How does a nanobody grip a surface where acidic side chains sit beside greasy ones? That was the problem posed by this site on a DUF7831 domain-containing protein, which combines a glutamate-rich helix with a strand and partly hydrophobic loops. Carboxylates need water or polar partners, while nonpolar groups prefer to be covered.

Target sequence: MTVIYQKFIFRSDLQANPEIKYLFGDNLVRTGYGGQAKEMRDEPNAIGVATKRTPSNRPGEFFSDDDFEANCAVIDNDLKVAFEHRRKGGILVIPADGLGTGLSELPQRAPRTNAYLVERLEELALMAPEHII

Starting nanobody: EVQLVESGGGLVQPGGSLTLSCAASGSLVSNYIMAWYRQAPGKKRELVAGIFRSGSTFYMDSVKGRFTISRDNAKNSVYLQMNSLRAEDTAVYYCAALERGSSGIPVLYWGQGTLVTVSS

Folding the sequences together gives this model.
Amino acid sequence: MTVIYQKFIFRSDLQANPEIKYLFGDNLVRTGYGGQAKEMRDEPNAIGVATKRTPSNRPGEFFSDDDFEANCAVIDNDLKVAFEHRRKGGILVIPADGLGTGLSELPQRAPRTNAYLVERLEELALMAPEHII
Amino acid sequence: EVQLVESGGGLVQPGGSLTLSCAASGSLVSNYIMAWYRQAPGKKRELVAGIFRSGSTFYMDSVKGRFTISRDNAKNSVYLQMNSLRAEDTAVYYCAALERGSSGIPVLYWGQGTLVTVSS
Repeated sequence: MTVIYQKFIFRSDLQANPEIKYLFGDNLVRTGYGGQAKEMRDEPNAIGVATKRTPSNRPGEFFSDDDFEANCAVIDNDLKVAFEHRRKGGILVIPADGLGTGLSELPQRAPRTNAYLVERLEELALMAPEHII
Repeated sequence: EVQLVESGGGLVQPGGSLTLSCAASGSLVSNYIMAWYRQAPGKKRELVAGIFRSGSTFYMDSVKGRFTISRDNAKNSVYLQMNSLRAEDTAVYYCAALERGSSGIPVLYWGQGTLVTVSS
């Protein structure tokens, strides 16, 4: 299997494993070092997947399902590199708590968007190169 | 741990149809993400279609519109309806169950496979 759910991810892990790609929950502004971005932003093998509008915690800065189609389009675009990497048999690390489950509050604020994201992440796990039994 | 047994493979002409079945035992199919894979001679095993625990489905582009995955929880079974078959669909087809392991490494449980041959 070439997808790993890792509980504790440190910047030194990304630096030691440049061939491995790591997902983290991001925002549409692509700034800030809160949450998962603390250890992963700016590393060449990190892939940010937007789950929030900005790094702020103000009410209007979260995703909501009012924007479901736009949210899905951004998630699809952010995941393109991850799908390509998996098709080539590359190892992908996903935070064990998922994406958008912390500061973004995605399950609570945008449950339809959250379900879409979870299904895309599960699809990435299924795309692993064939495993000999 | 789940055990999977595929059936329904066989020889079919191009343009024909075939239904594959995957009978599960030891655990419920509703507990897993269920998928069909295939492996043509000399090629790597590839994902074909899947069904999430929610019942939502997805398909690889090469089979979209021609294949349909379904799940029958009462029979603890998953099916792959294959229509408009082509020579390139010739492969051993595998049913698989995906579980997110406690170690953070996904676990795939595999059946033994069923052969589908599409030939005139």

All structures and binding outcomes here were computed, not measured. Each design was built on the best one so far, the working design, and compared with it. Replacements were always in the binder, and numbering runs sequentially along each chain rather than by an antibody scheme.

## Design 1: R100Q

Arg100 in CDR3 lay against target Tyr5 and Ala96 and hydrogen-bonded to the Ala96 backbone. Carrying R100Q, the modelled complex appeared more stable than the starting one, and this became the working design.

Gln100 only grazed target Glu122. Binder Arg45 gained contact with target Ile132, while binder Pro106 left target Val3. These exchanges did not clearly explain the improvement.

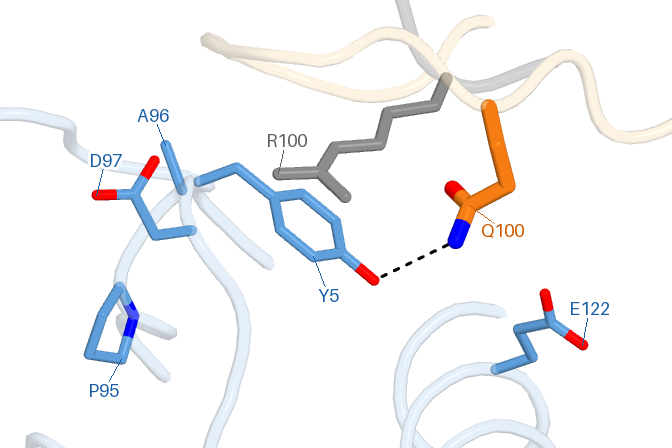
R100Q, with the old side chain gray, the new one orange, and target Tyr5, Ala96 and Glu122 blue. Only one of the repeated predictions is pictured each time, with dashes for its possible hydrogen bonds; the description keeps to bonds found in a majority of the models.

## Design 2: L108F

Leu108 in CDR3 brushed target Leu126 and Pro129. With L108F engineered in, the target was predicted to find the binder a looser partner.

The ring packed against both residues, and binder Ile33 reached target Leu126, but binder Pro106 lost target Tyr5. The extra bulk may have pulled CDR3 away from the strand.

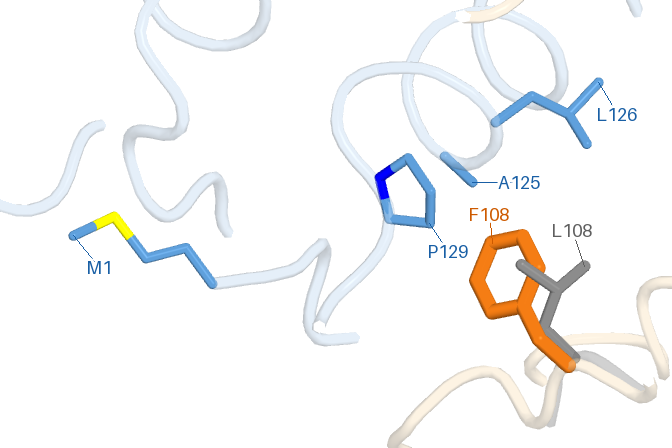
L108F beside target Met1, Ala125, Leu126 and Pro129.

## Design 3: R53Y

Arg53 in CDR2 formed a salt bridge with Glu122 on the target helix. With R53Y, predicted affinity was greatly diminished versus the working design.

Tyrosine hardly reached that glutamate, and binder Arg45 lost target Ile132. A neutral ring cannot supply a countercharge, which probably accounted for part of the loss.

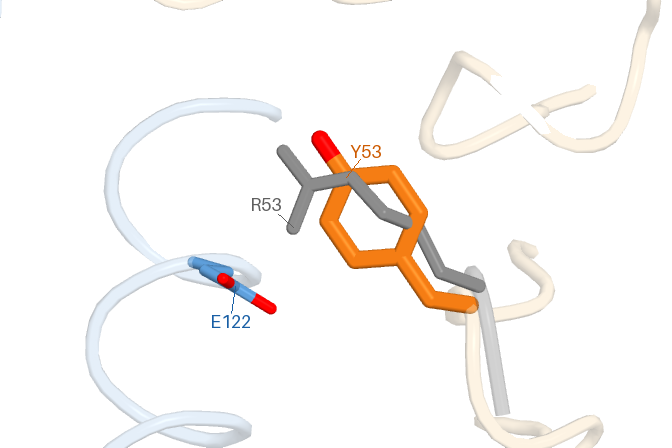
R53Y beside target Glu122.

## Design 4: G104V

Gly104 in CDR3 shared a backbone-to-backbone hydrogen bond with target Tyr5. In the G104V variant, the binder's computed hold on the target was much weaker.

No reliable bound structure emerged. Glycine allows backbone angles that beta-branched valine strongly disfavors, so the loop may have been unable to meet the strand.

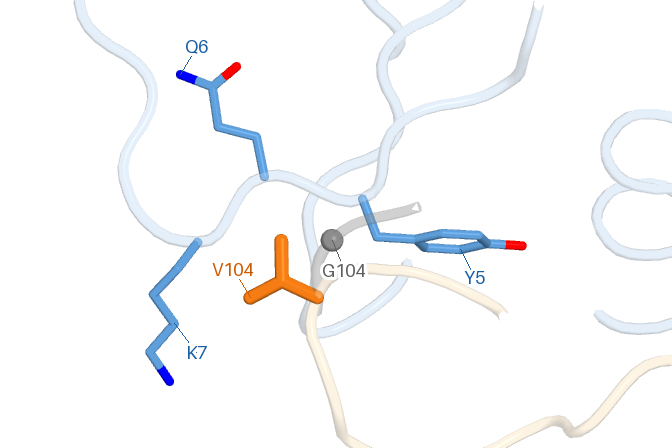
G104V with target Tyr5, Gln6 and Lys7.

## Design 5: P106A

Pro106 in CDR3 rested against target Tyr5. All told, the P106A variant was predicted to bind far more weakly.

Its placement was too uncertain to read contacts from. Proline restricts the backbone, and this version of the loop may have depended on that restraint.

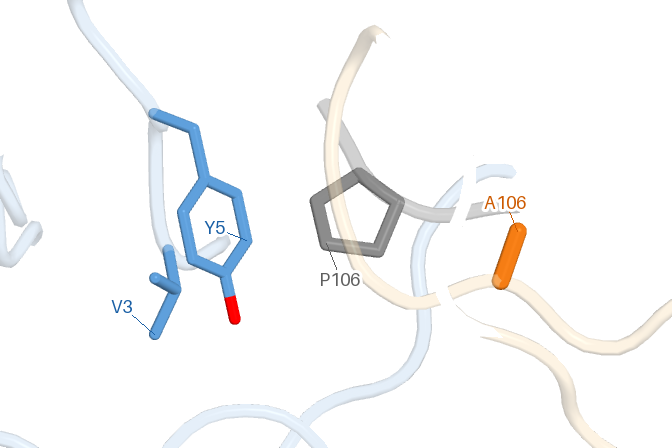
P106A with target Val3 and Tyr5.

## Design 6: L98I/Q100K

In CDR3, Leu98 packed against target Leu126, and Gln100 lightly touched target Glu122. Carrying L98I/Q100K, the modelled complex appeared less stable than that of the working design.

Ile98 kept the leucine contact, but Lys100 found no steady partner. Binder Phe58 lost target Leu126, and binder Gly104 and Pro106 both let go of target Tyr5. The loop may have shifted, though neither replacement could be singled out.

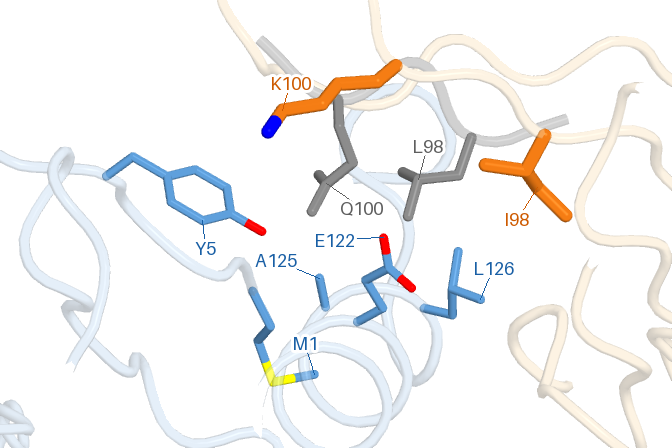
L98I/Q100K with target Tyr5, Glu122 and Leu126.

## Design 7: G104M

This replacement put a long, flexible side chain at Gly104, the backbone partner of target Tyr5. With G104M built in, the target was expected to find the nanobody a looser partner.

Met104 merely skimmed the tyrosine, without the hydrogen bond. As with valine, a side chain probably interfered with the loop's approach, though unbranched methionine cost less.

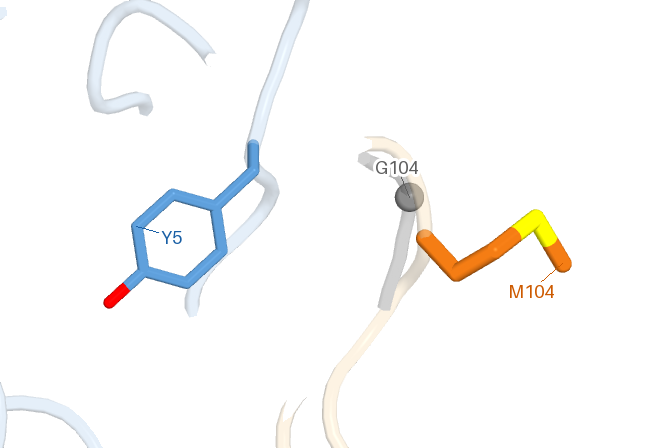
G104M beside target Tyr5.

## Design 8: P106Y/L108M

Binder Pro106 sat against target Tyr5, while binder Leu108 made glancing contact with target Leu126 and Pro129. For P106Y/L108M, computed affinity fell far below that of the working design.

The complex could not be modelled with confidence. Swapping proline for a large ring may have disturbed CDR3, but the methionine's share was unknown.

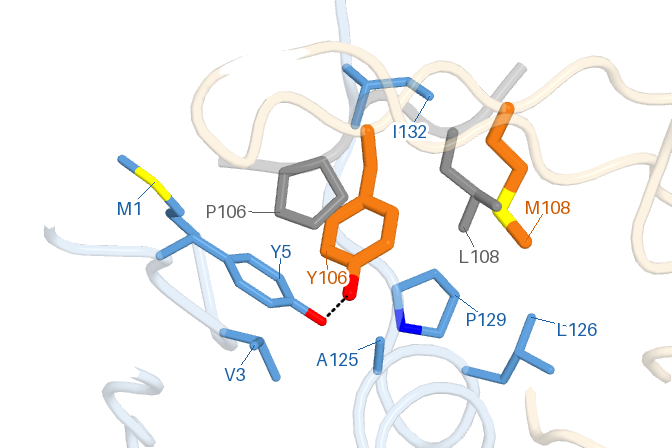
P106Y/L108M with target Val3, Tyr5, Leu126 and Pro129.

## Design 9: I33V

Ile33 in CDR1 leaned on target Glu122. In the I33V variant, the binder's predicted hold was stronger, and the working design now carried I33V/R100Q.

Valine kept that contact, and nearby binder Ala35 now met target Leu126. Removing one carbon plausibly let the helix settle closer.

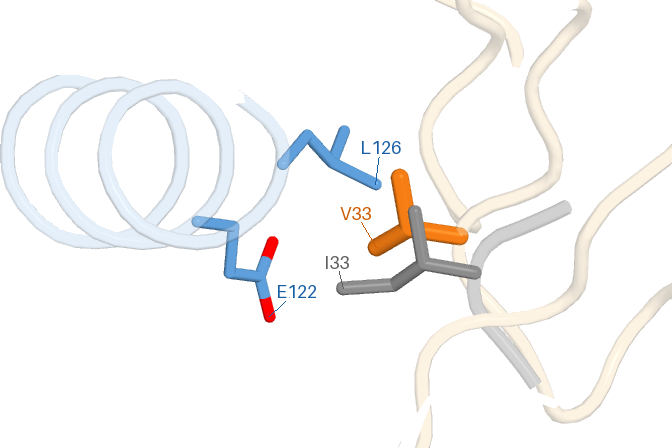
I33V beside target Glu122 and Leu126.

## Design 10: L108W

In the new working design, Leu108 packed against target Met1. All told, the L108W variant was computed to bind much more weakly.

Tryptophan lay on target Ala125 and Leu126 instead, while binder Ala35 lost that leucine and binder Gly104 lost its bond to target Tyr5. The large ring seemed to win local packing at the expense of other contacts.

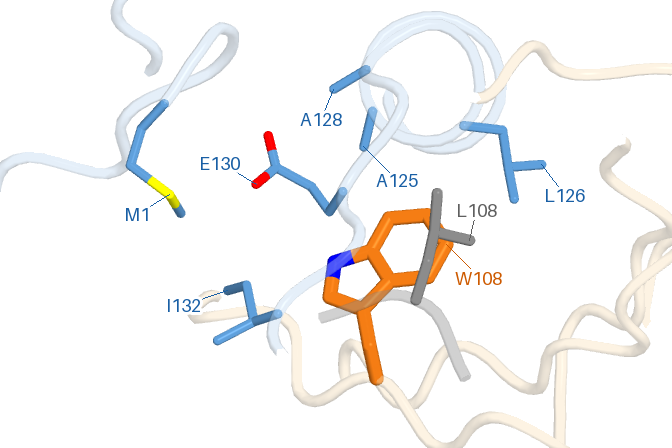
L108W with target Met1, Ala125 and Leu126.

## Design 11: S56T

Ser56 in CDR2 was just within reach of target Glu119. Carrying S56T, the predicted complex appeared less stable than the working design's.

Threonine engaged the glutamate no better, and the binder shifted. Its Ala35 left target Leu126, and its Gln100 and Gly104 lost their contacts with target Tyr5. The added methyl may have been awkward to accommodate.

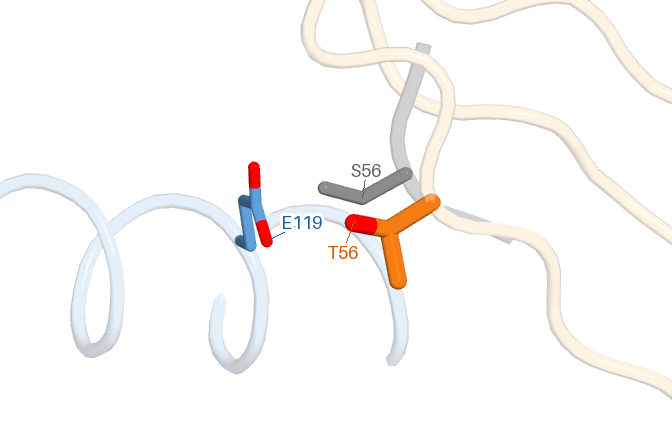
S56T beside target Glu119.

## Design 12: F52L

Phe52 in CDR2 lay against target Glu119. With F52L introduced, the target was predicted to find the binder a far looser partner.

There was no trustworthy bound arrangement to inspect. A flat ring can cover the carbon stem of a glutamate, and the smaller leucine presumably did so less well.

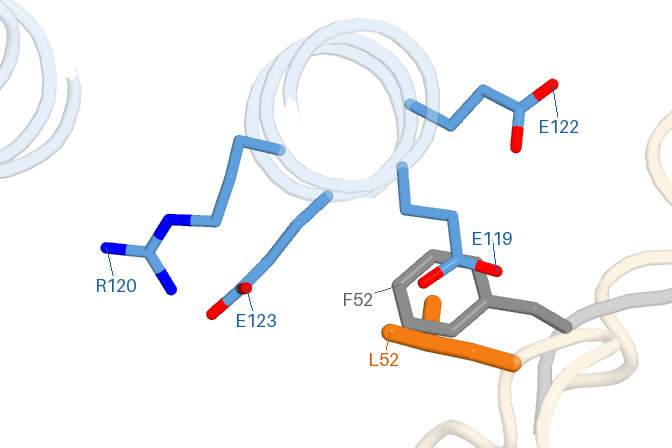
F52L with target Glu119, Arg120, Glu122 and Glu123.

## Design 13: L108Y

Here tyrosine replaced Leu108, the binder's contact with target Met1. With L108Y, modelled affinity was diminished versus the working design.

Tyr108 hydrogen-bonded to the backbone of target Ala125 in place of the methionine contact. All three aromatics fared worse than leucine, suggesting that a ring fitted poorly even when it found partners.

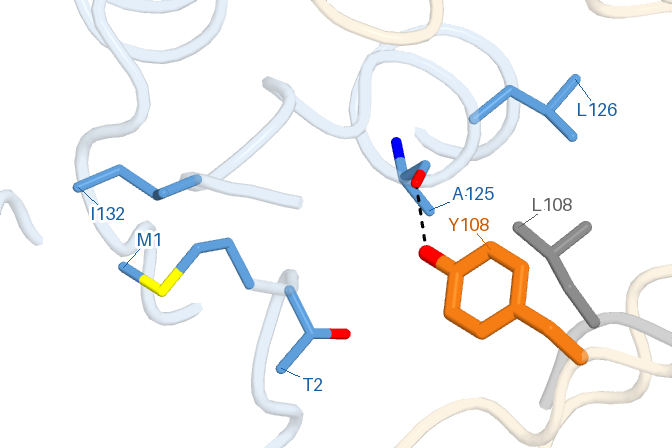
L108Y with target Met1, Ala125 and Leu126.

## Design 14: R53Q

This replacement exchanged Arg53, the salt-bridge partner of target Glu122, for a neutral amide. In the R53Q variant, the binder's expected hold was weaker.

Gln53 scarcely met the glutamate. Binder Gln100 hydrogen-bonded to it instead but left target Tyr5, as did binder Gly104, and binder Ala35 lost target Leu126. Together with R53Y, this pointed to a need for positive charge here.

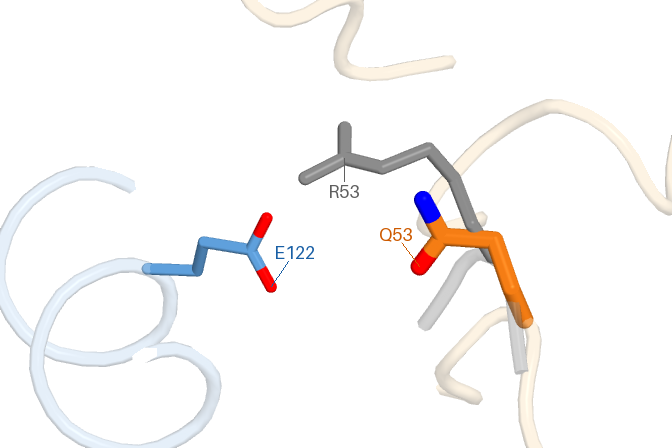
R53Q beside target Glu122.

## Design 15: L98I

Leu98, which touched target Leu126, was now replaced on its own. All told, the L98I variant was predicted to bind far more weakly.

No dependable structure of the complex resulted. Since the two residues are isomers, shape was the likely cause, with isoleucine branching closer to the backbone.

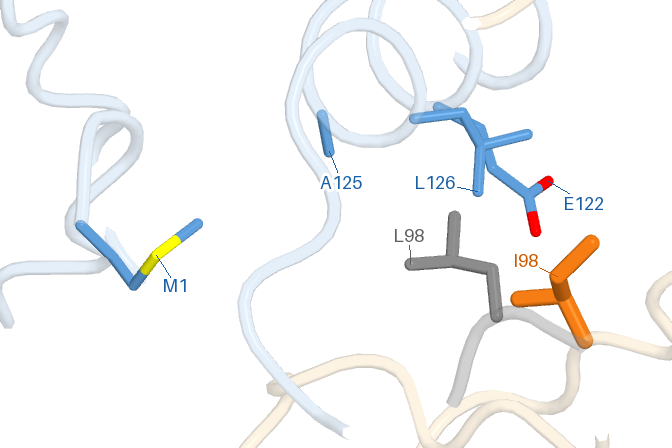
L98I with target Met1, Glu122, Ala125 and Leu126.

## Design 16: S56N/Q100R

Binder Ser56 grazed target Glu119, while binder Gln100 hydrogen-bonded to target Tyr5 and packed against it and target Glu122. Carrying S56N/Q100R, the modelled complex appeared more stable, and both replacements entered the working design.

Asn56 hydrogen-bonded to target Glu119, probably helped by its longer reach. The restored Arg100 lay on target Tyr5 and bonded to the backbone of target Ala96. Arginine had earlier ranked below glutamine, which hinted at a benefit from asparagine, but neither replacement was isolated in this background.

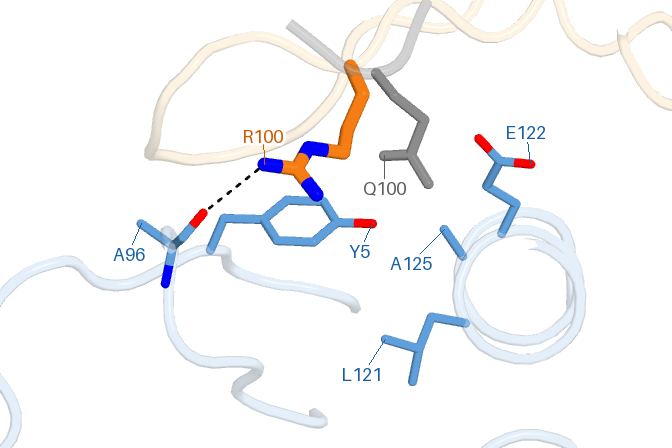
Q100R with target Tyr5, Ala96 and Glu122.

## Design 17: L98I

With Asn56 and Arg100 in place, binder Leu98 still packed against target Leu126. With L98I engineered into this version, the target was expected to find it a much looser partner.

Ile98 retained the contact, but binder Val33 lost target Glu122. The repeated penalty suggested that beta branching here disturbed how the helix was seated.

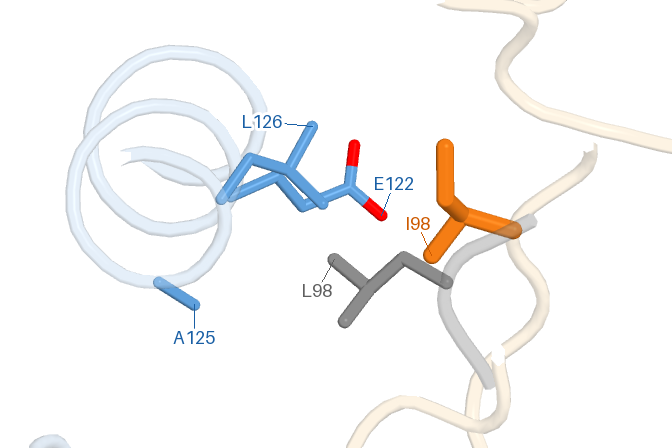
L98I beside target Glu122, Ala125 and Leu126.

## Design 18: P106A

Binder Pro106 still rested on target Tyr5. With P106A, predicted affinity was roughly retained, and the working design kept its proline.

Ala106 made backbone hydrogen bonds with target Thr2 and Val3 and packed against the valine, while binder Leu98 gained target Ala125. Alanine has the backbone NH that proline lacks, so strand pairing may have offset the lost contact. Why the earlier background could not tolerate the same replacement was unclear.

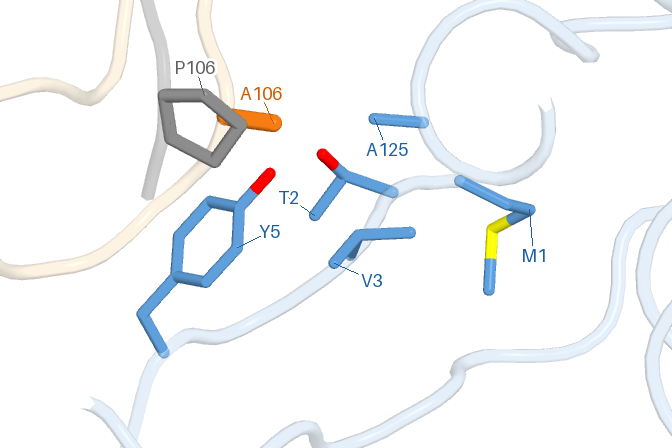
P106A with target Thr2, Val3 and Tyr5.

## The final design and what the target wants

The best overall was design 16, which differed from the start by I33V/S56N. It was predicted to bind far better than the start, with a confidently modelled interface.

Final sequence: EVQLVESGGGLVQPGGSLTLSCAASGSLVSNYVMAWYRQAPGKKRELVAGIFRSGNTFYMDSVKGRFTISRDNAKNSVYLQMNSLRAEDTAVYYCAALERGSSGIPVLYWGQGTLVTVSS

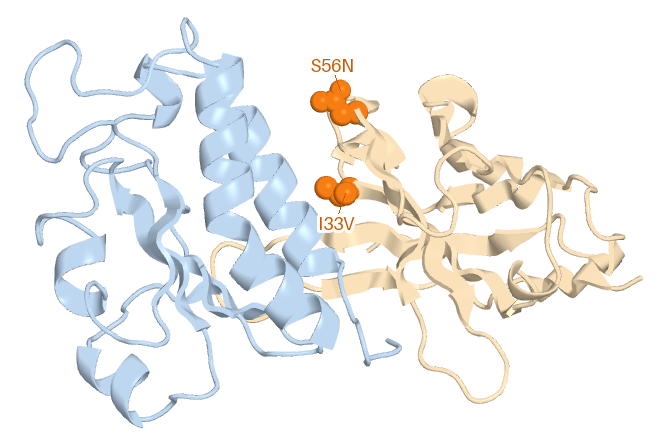
The whole final complex, with the target pale blue, the binder pale orange and the I33V/S56N side chains as orange spheres.

The predictions favored meeting the acidic helix with both polar partners and close packing. Target Glu122 took a positive charge from binder Arg53 and a compact neighbor in Val33. Target Glu119 took hydrogen bonds from binder Ser54 and Asn56, and the binder's aromatic Phe52 covered both glutamates.

Target Leu126 was the hydrophobic center, surrounded by binder Ala35, Tyr37, Leu47, Phe58 and Leu98, of which only the last was varied. Framework Arg45 and Trp110, also unvaried, covered target Ile132. At target Tyr5, the predictions favored glycine at binder position 104, with proline the safer choice at 106. Arginine and glutamine each appeared at position 100 in improved designs.

The models disfavored neutral residues at binder position 53, leucine at 52, beta branching at 56 or 98, side chains at 104 and aromatics at 108. Added bulk was a poor trade even when it made new contacts, and the favored designs held the helix and the strand together.